The target is a bacterial response regulatory domain-containing protein.

Target sequence: MLKGRNRILIVDDEPDILLMLRVNLEAEGYETLLASDGATALRRIEEERPDLVLLDIMMPIVDGWGVLDEVGGSDSGPRVIMLSAKAGEDDVLRAWRNGADEYVTKPFDPDRLMVLVEEVLERSADDRKARRESAIAQSAEVSGEGGEP

Starting minibinder sequence: MSMYRRTVRLAVEEGYSDSIIESFIRNAERRLTPGEHRELVREYFRMRDRHRAEARRSGHHHHHRRRR

The predicted pose of the binder on its target:
Amino acid sequence: MLKGRNRILIVDDEPDILLMLRVNLEAEGYETLLASDGATALRRIEEERPDLVLLDIMMPIVDGWGVLDEVGGSDSGPRVIMLSAKAGEDDVLRAWRNGADEYVTKPFDPDRLMVLVEEVLERSADDRKARRESAIAQSAEVSGEGGEP
Amino acid sequence: MSMYRRTVRLAVEEGYSDSIIESFIRNAERRLTPGEHRELVREYFRMRDRHRAEARRSGHHHHHRRRR
Repeated sequence: MLKGRNRILIVDDEPDILLMLRVNLEAEGYETLLASDGATALRRIEEERPDLVLLDIMMPIVDGWGVLDEVGGSDSGPRVIMLSAKAGEDDVLRAWRNGADEYVTKPFDPDRLMVLVEEVLERSADDRKARRESAIAQSAEVSGEGGEP
Repeated sequence: MSMYRRTVRLAVEEGYSDSIIESFIRNAERRLTPGEHRELVREYFRMRDRHRAEARRSGHHHHHRRRR
């Protein structure tokens, strides 16, 4: 696998999370870009055209939802993995419905995140669509649209 | 090796400032047991000292060359 050609934008307002993700992704052979807020993230997405965005939700000014709303779900745009301390079923469903490719809760296992990054980058367009549809169905079922009486 | 140790090792090798790495280690305390955190701190100082020593030796690789 030629990981060194993929560019990953890391979006998080916590400098220690930026450092952890950057050094570990670069050790896996990826190029990394950093943004500490959503406005910077949107500019880098437009200018640098990363293949994947690791996107924190809770940021000042333009939060991760604002970024996801702009770039999520496009076949020509970057793939998006949400990183969030929020684990509520509504937030997870919202992320999938707005075009996230995966949702990961903090605290996360960095080793498992690296595996997930590789998997998401390798997905075909059909696999991305199927994954999102399945995740929406699963999240809607858990959030109590009720199928099991 | 844990990803915390790997992160610290790579950051030392890449020349990140001591303050950035030490802030990372301080924040890691919230995610590690006290024993794990102490081990991370100990490992950081060992890696830093070795890295600094290697930088000094790179200008004195041949032992016959003593510097003023």

All structures and binding outcomes here are computed predictions, and none has been tested by experiment.

## Design 1: Glu14Leu

Glu14, in the binder's first helix, makes no steady contact with the target. Taken on its own, Glu14Leu is predicted to favor binding. The leucine grazes target Val23, Glu26 and Ala27, while binder Ala11 settles against Val23 and binder Tyr16 hydrogen-bonds to Glu26. A nonpolar side chain probably suits this patch better than a negative charge beside Glu26. This design becomes the parent sequence, on which further changes are made.

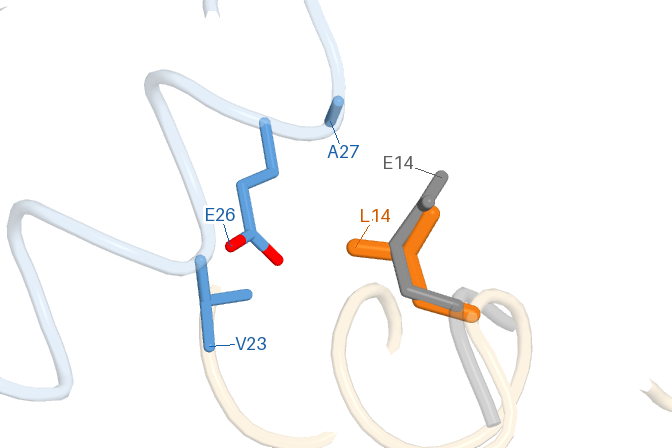
Glu14Leu near target Val23, Glu26 and Ala27, with the old binder overlaid on the new pose, the old side chain gray, the new one orange and target residues blue. Here and below, any dashes link polar atoms that lie close in one sampled model; only those that persist from model to model count as bonds in the text.

## Design 2: Leu10Lys

Binder Leu10, a turn earlier, rests on target Val23, Asn24 and Ala27. Leu10Lys likely gives a tighter predicted binder than the parent sequence. Lysine keeps the Ala27 contact, hydrogen-bonds to Asn24 and forms a salt bridge with target Asp111. Binder Arg6 trades its bond to Asn24 for a bridge to target Asp109, and binder Arg30 pairs with target Asp16. A long chain with a positive tip seems suited to a site bordered by acids. The change is carried forward.

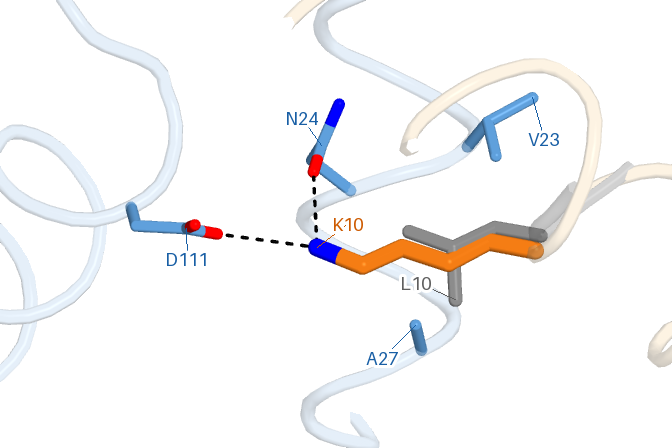
Leu10Lys with target Val23, Asn24, Ala27 and Asp111.

## Design 3: Phe24Leu

Phe24, in the binder's second helix, lies across target Asp16, Leu19 and Met20. The takeaway for Phe24Leu is that predicted binding deteriorates. Leucine reaches only Leu19, binder Met3 and Tyr4 leave Met20, and binder Tyr16 leaves Leu19. The broad ring apparently covers surface that leucine cannot, so phenylalanine stays.

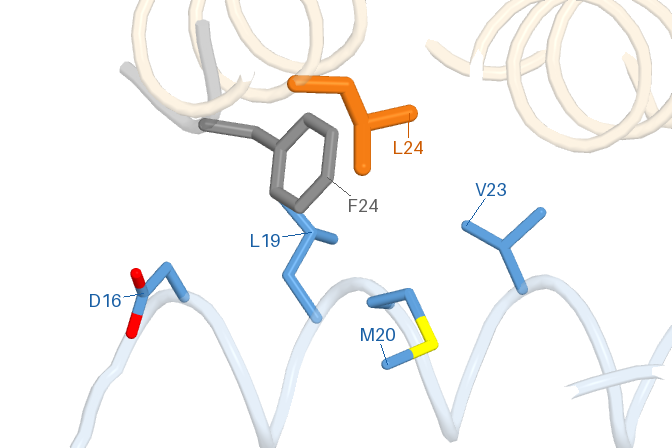
Phe24Leu with target Asp16, Leu19, Met20 and Val23.

## Design 4: Tyr4Ile

Tyr4, near the start of the binder's first helix, leans on target Met20. When modelled, Tyr4Ile hurts binding. Isoleucine finds no lasting contact, and binder Met3 slips off Met20 and touches target Asp109. The shorter, branched side chain probably lacks the ring's reach, and the change is dropped.

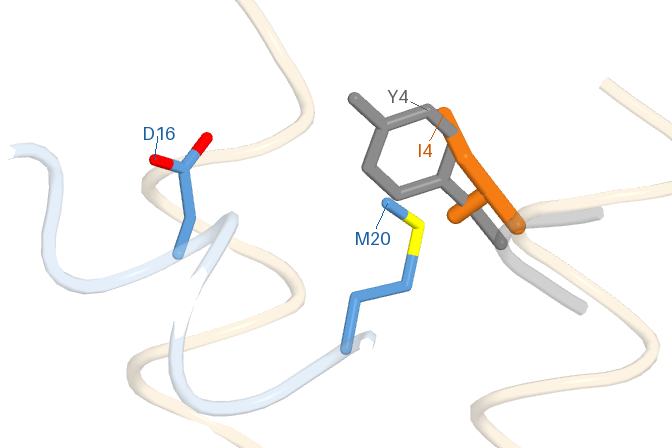
Tyr4Ile with target Asp16 and Met20.

## Design 5: Leu14Gln

In the parent sequence, binder Leu14 sits against target Glu26 and Ala27. With Leu14Gln in place, the binder is predicted to underperform the parent by a wide margin. Glutamine touches Ala27 and hydrogen-bonds to the backbone of target Val23, but the bridge from binder Arg30 to target Asp16 disappears. The new bond seems a poor exchange for nonpolar cover, consistent with leucine's advantage over glutamate. Leucine is retained.

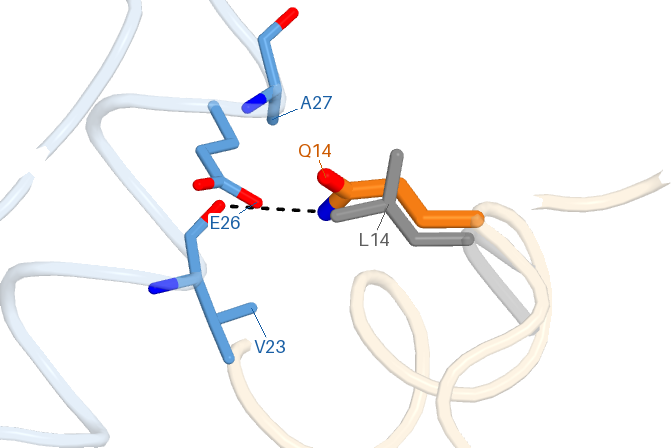
Leu14Gln with target Val23, Glu26 and Ala27.

## Design 6: Lys10His

Binder Lys10 bonds to target Asn24, touches Ala27 and pairs with Asp111. Modelling Lys10His suggests much poorer binding. Only the Ala27 contact survives. Histidine is shorter and mostly uncharged at neutral pH, which probably explains the loss of both polar partners. The parent keeps lysine.

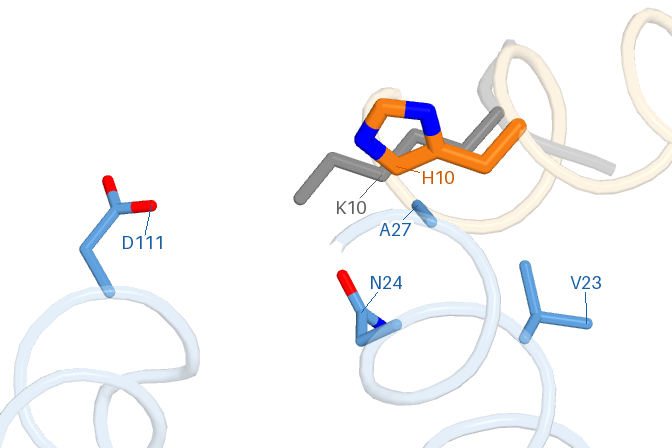
Lys10His with target Val23, Asn24, Ala27 and Asp111.

## Design 7: Ala28Gln

Ala28, in the binder's second helix, just brushes target Asp16. On its own, Ala28Gln appears binding-neutral in the prediction. Glutamine is equally peripheral. Elsewhere, gains and losses may cancel: binder Asn27 hydrogen-bonds to Asp16, while binder Met3 and Tyr4 lose target Met20. The change is not adopted.

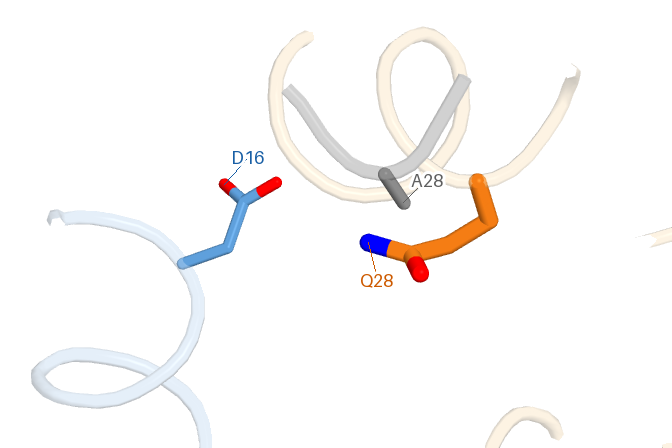
Ala28Gln beside target Asp16.

## Design 8: Lys10Val

This change replaces binder Lys10, the partner of target Asn24, Ala27 and Asp111. Lys10Val is expected to make a far looser binder than the parent sequence. Valine touches only target Val23. Binder Arg6 swaps target Asp109 for Asn24 and Glu28, and binder Leu14 loses Glu26 and Ala27. Like leucine and histidine, valine presumably lacks the reach and charge to engage Asp111, and it is set aside.

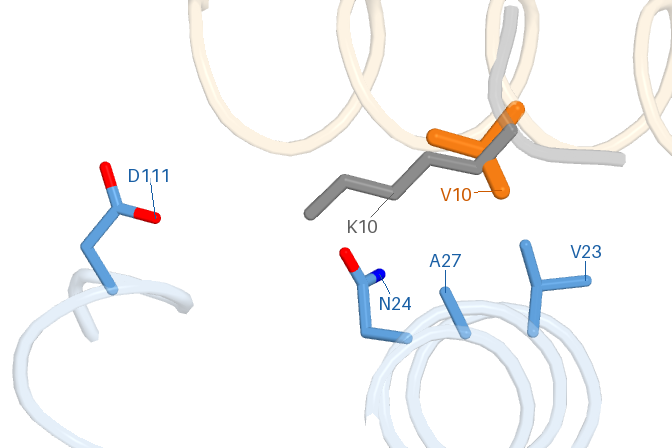
Lys10Val with target Val23, Asn24, Ala27 and Asp111.

## Design 9: Thr7Asn

Thr7, in the binder's first helix, nestles against target Met20 and Val23 and hydrogen-bonds to Asn24. The predicted result for Thr7Asn is that binding deteriorates sharply. No reliable bound arrangement emerges, so the new contacts are unknown. Threonine's compact pairing of a methyl and a hydroxyl may fit this partly nonpolar spot as an amide cannot. Threonine remains.

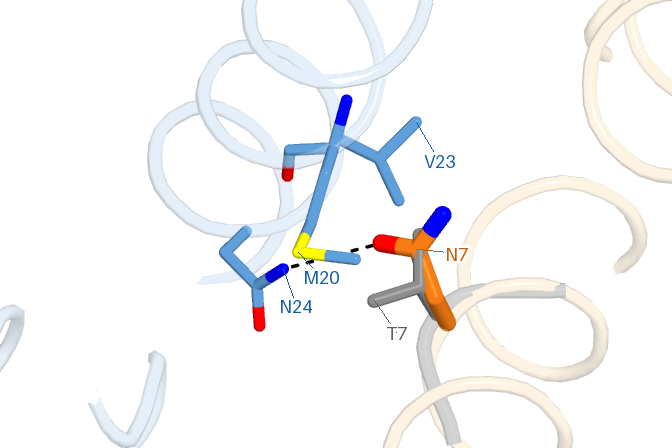
Thr7Asn with target Met20, Val23 and Asn24.

## Design 10: Arg31Leu

Arg31, in the binder's second helix, forms salt bridges with target Glu14 and Asp16 and touches Ile17. In the computed complex, Arg31Leu hurts binding. Leucine makes no stable contact, and binder Phe24 loses Asp16, although binder Asn27 gains a hydrogen bond to it. This acidic patch apparently calls for a positive charge, so arginine is kept.

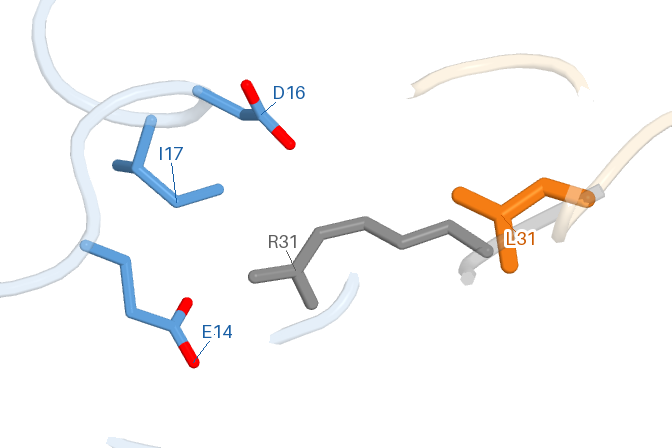
Arg31Leu with target Glu14, Asp16 and Ile17.

## Design 11: Asn27Leu + His60Arg

Binder Asn27 rests on target Asp16 from the second helix, while His60, in the binder's tail, has no steady partner. With both changes in place, the binder roughly matches the parent sequence in predicted binding. Leu27 touches target Pro15 and Asp16, and Arg60 stays unengaged. The added packing may offset the lost bridge between binder Arg30 and Asp16, but the changes cannot be judged separately. Neither is kept.

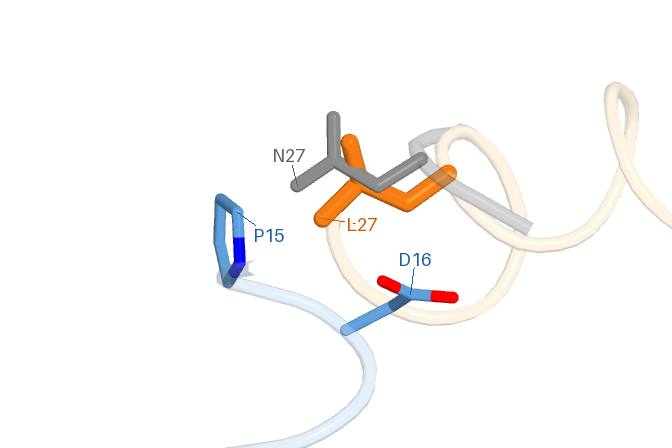
Asn27Leu with target Pro15 and Asp16.

## Design 12: Phe24Ala

The ring of binder Phe24 spans target Asp16, Leu19 and Met20. The prediction for Phe24Ala points to much poorer binding. Alanine retains only Leu19, and binder Met3 and Tyr4 again leave Met20. A new hydrogen bond from binder Tyr16 to target Arg22 does not compensate. The penalty exceeds that of leucine, suggesting that bulk matters here, and the parent is unchanged.

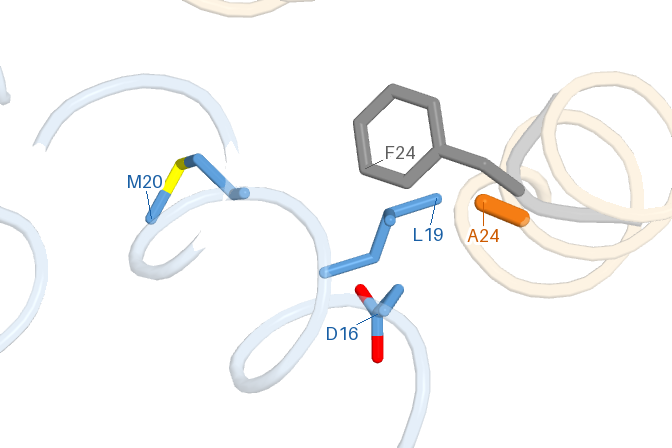
Phe24Ala with target Asp16, Leu19 and Met20.

## Design 13: Ile20Glu + Ala28Leu

In the binder's second helix, Ile20 contacts target Leu19 and Ala28 skims target Asp16. Taken together, Ile20Glu + Ala28Leu is predicted to favor binding. Glu20 forms a salt bridge with target Arg22, which binder Tyr16 now also lies against and hydrogen-bonds to. Leu28 still only grazes Asp16. The charge pair is a plausible explanation, but neither change is tried alone, so the gain belongs to the combination. Both enter the parent sequence.

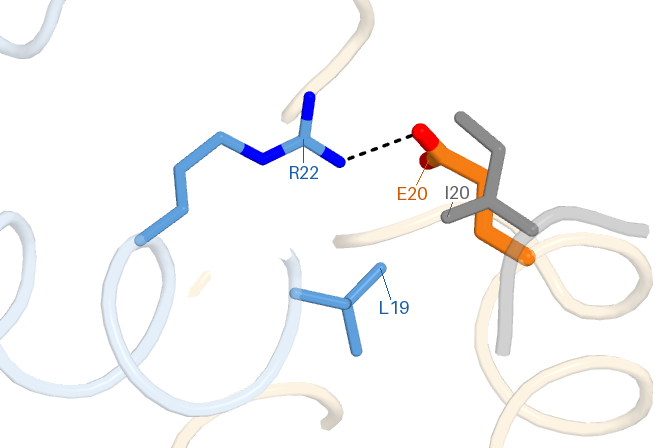
Ile20Glu with target Leu19 and Arg22.

## Design 14: Leu14Met + Arg66Leu

Binder Leu14 now covers target Val23, Glu26 and Ala27, while Arg66 in the tail makes no lasting contact. Leu14Met + Arg66Leu likely leaves predicted binding neither tighter nor looser. Methionine keeps Glu26 and Ala27, Leu66 finds no partner, and binder Lys10 loses Ala27. The result is consistent with position 14 accepting another nonpolar chain of similar size. The pair is not carried forward.

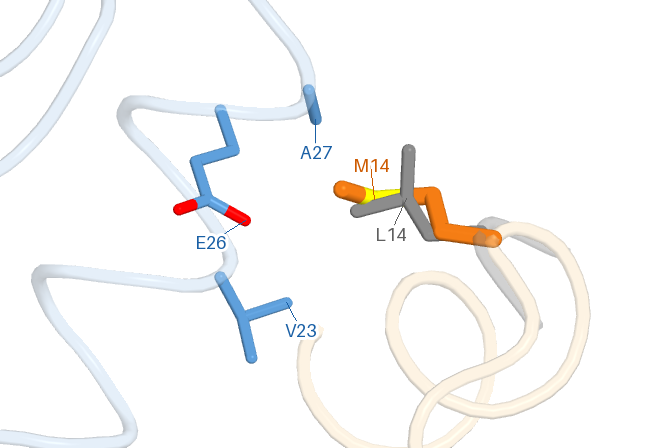
Leu14Met with target Val23, Glu26 and Ala27.

## Design 15: Thr7Gln + Leu14Phe

Binder Thr7 engages target Met20, Val23 and Asn24, and binder Leu14 engages Val23, Glu26 and Ala27. The computed takeaway for Thr7Gln + Leu14Phe is a steep decline in binding. The complex is too uncertain for contacts to be assigned. Both side chains are larger and may crowd the interface. The earlier Thr7Asn result casts suspicion on glutamine, but either change could be responsible, and both are discarded.

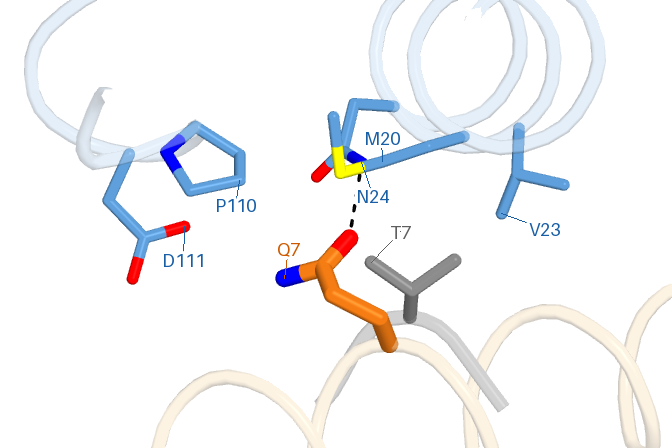
Thr7Gln with target Met20, Val23, Asn24, Pro110 and Asp111.

## Design 16: Met3Phe

Met3, at the start of the binder's first helix, touches target Pro110. When modelled, Met3Phe neither helps nor hurts binding appreciably. The ring keeps Pro110 and also reaches target Met20. This end of the helix seems to accept either large nonpolar residue, with no clear reward for the added contact. Methionine stays.

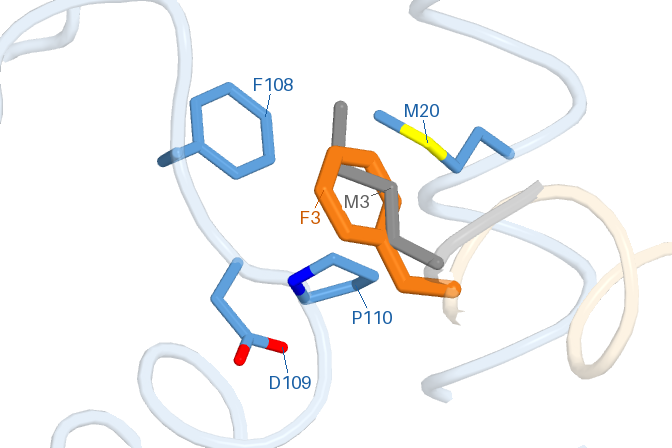
Met3Phe with target Met20, Phe108, Asp109 and Pro110.

## Design 17: Gly35Ala

Gly35, in the binder's third helix, makes no steady target contact. With Gly35Ala in place, the binder is predicted to perform about as well as the parent sequence. Alanine is also out of reach of the target, which probably explains the indifference. The parent retains glycine.

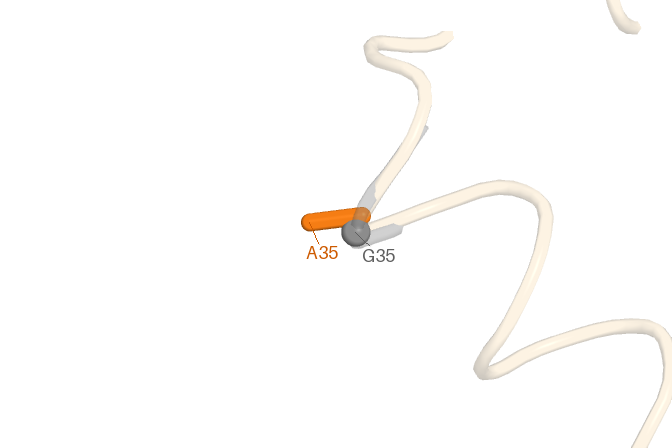
Gly35Ala, with no target residue close enough to be drawn.

## Design 18: Phe24Leu

This change is revisited in the parent sequence containing Glu20 and Leu28, where binder Phe24 still contacts target Asp16, Leu19 and Met20. Modelling suggests far poorer binding. Leucine again holds only Leu19. This time binder Tyr16 also loses target Arg22, and binder Leu14 loses target Val23. The ring may help seat these neighbors, which would account for the larger penalty. The change is dropped.

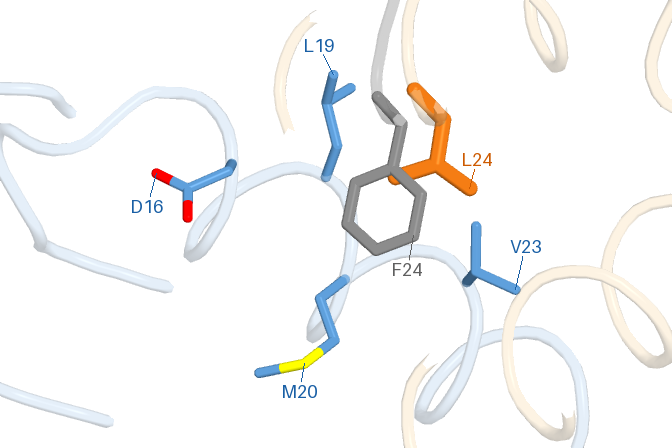
Phe24Leu with target Asp16, Leu19, Met20 and Val23.

## The resulting binder

The best overall is Design 13, which carries Leu10Lys + Glu14Leu + Ile20Glu + Ala28Leu. It is predicted to bind far better than the starting sequence, with a confidently modelled interface.

Final sequence: MSMYRRTVRKAVELGYSDSEIESFIRNLERRLTPGEHRELVREYFRMRDRHRAEARRSGHHHHHRRRR

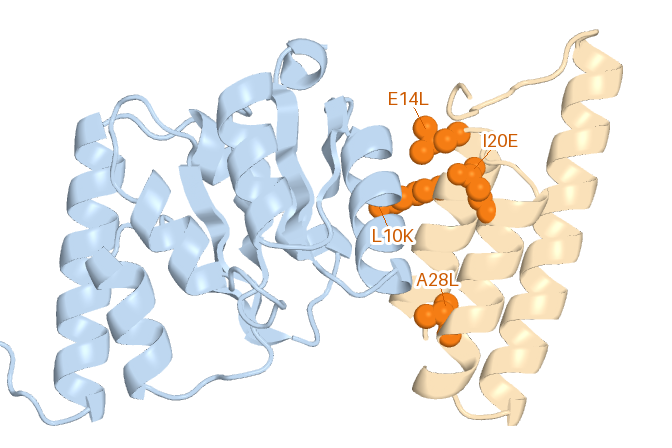
The whole final complex, with the target pale blue, the binder pale orange and side chains that differ from the start as orange spheres.

## What the target wants

The predictions favor close, largely nonpolar cover of the target helix bearing Leu19, Met20, Val23 and Ala27. On the binder, this means a broad aromatic ring at position 24, tyrosine at 4, a compact threonine at 7 that also bonds to target Asn24, and leucine or perhaps methionine at 14. Binder Ala11 and Tyr16 add to this surface, though neither is varied.

Around that core, the predictions favor complementary charges. Binder Lys10 reaches target Asp111 and Arg31 reaches target Glu14 and Asp16, supported by binder Arg6 and Arg30. Binder Glu20 pairs with target Arg22, although its benefit is seen only together with Leu28.

The predictions argue against shrinking the rings at binder positions 4 and 24, placing an amide at 7, putting a polar residue at 14, or removing the long positive side chains at 10 and 31. The changes tried at positions 3, 27 and 35 and in the tail offer no clear predicted gain.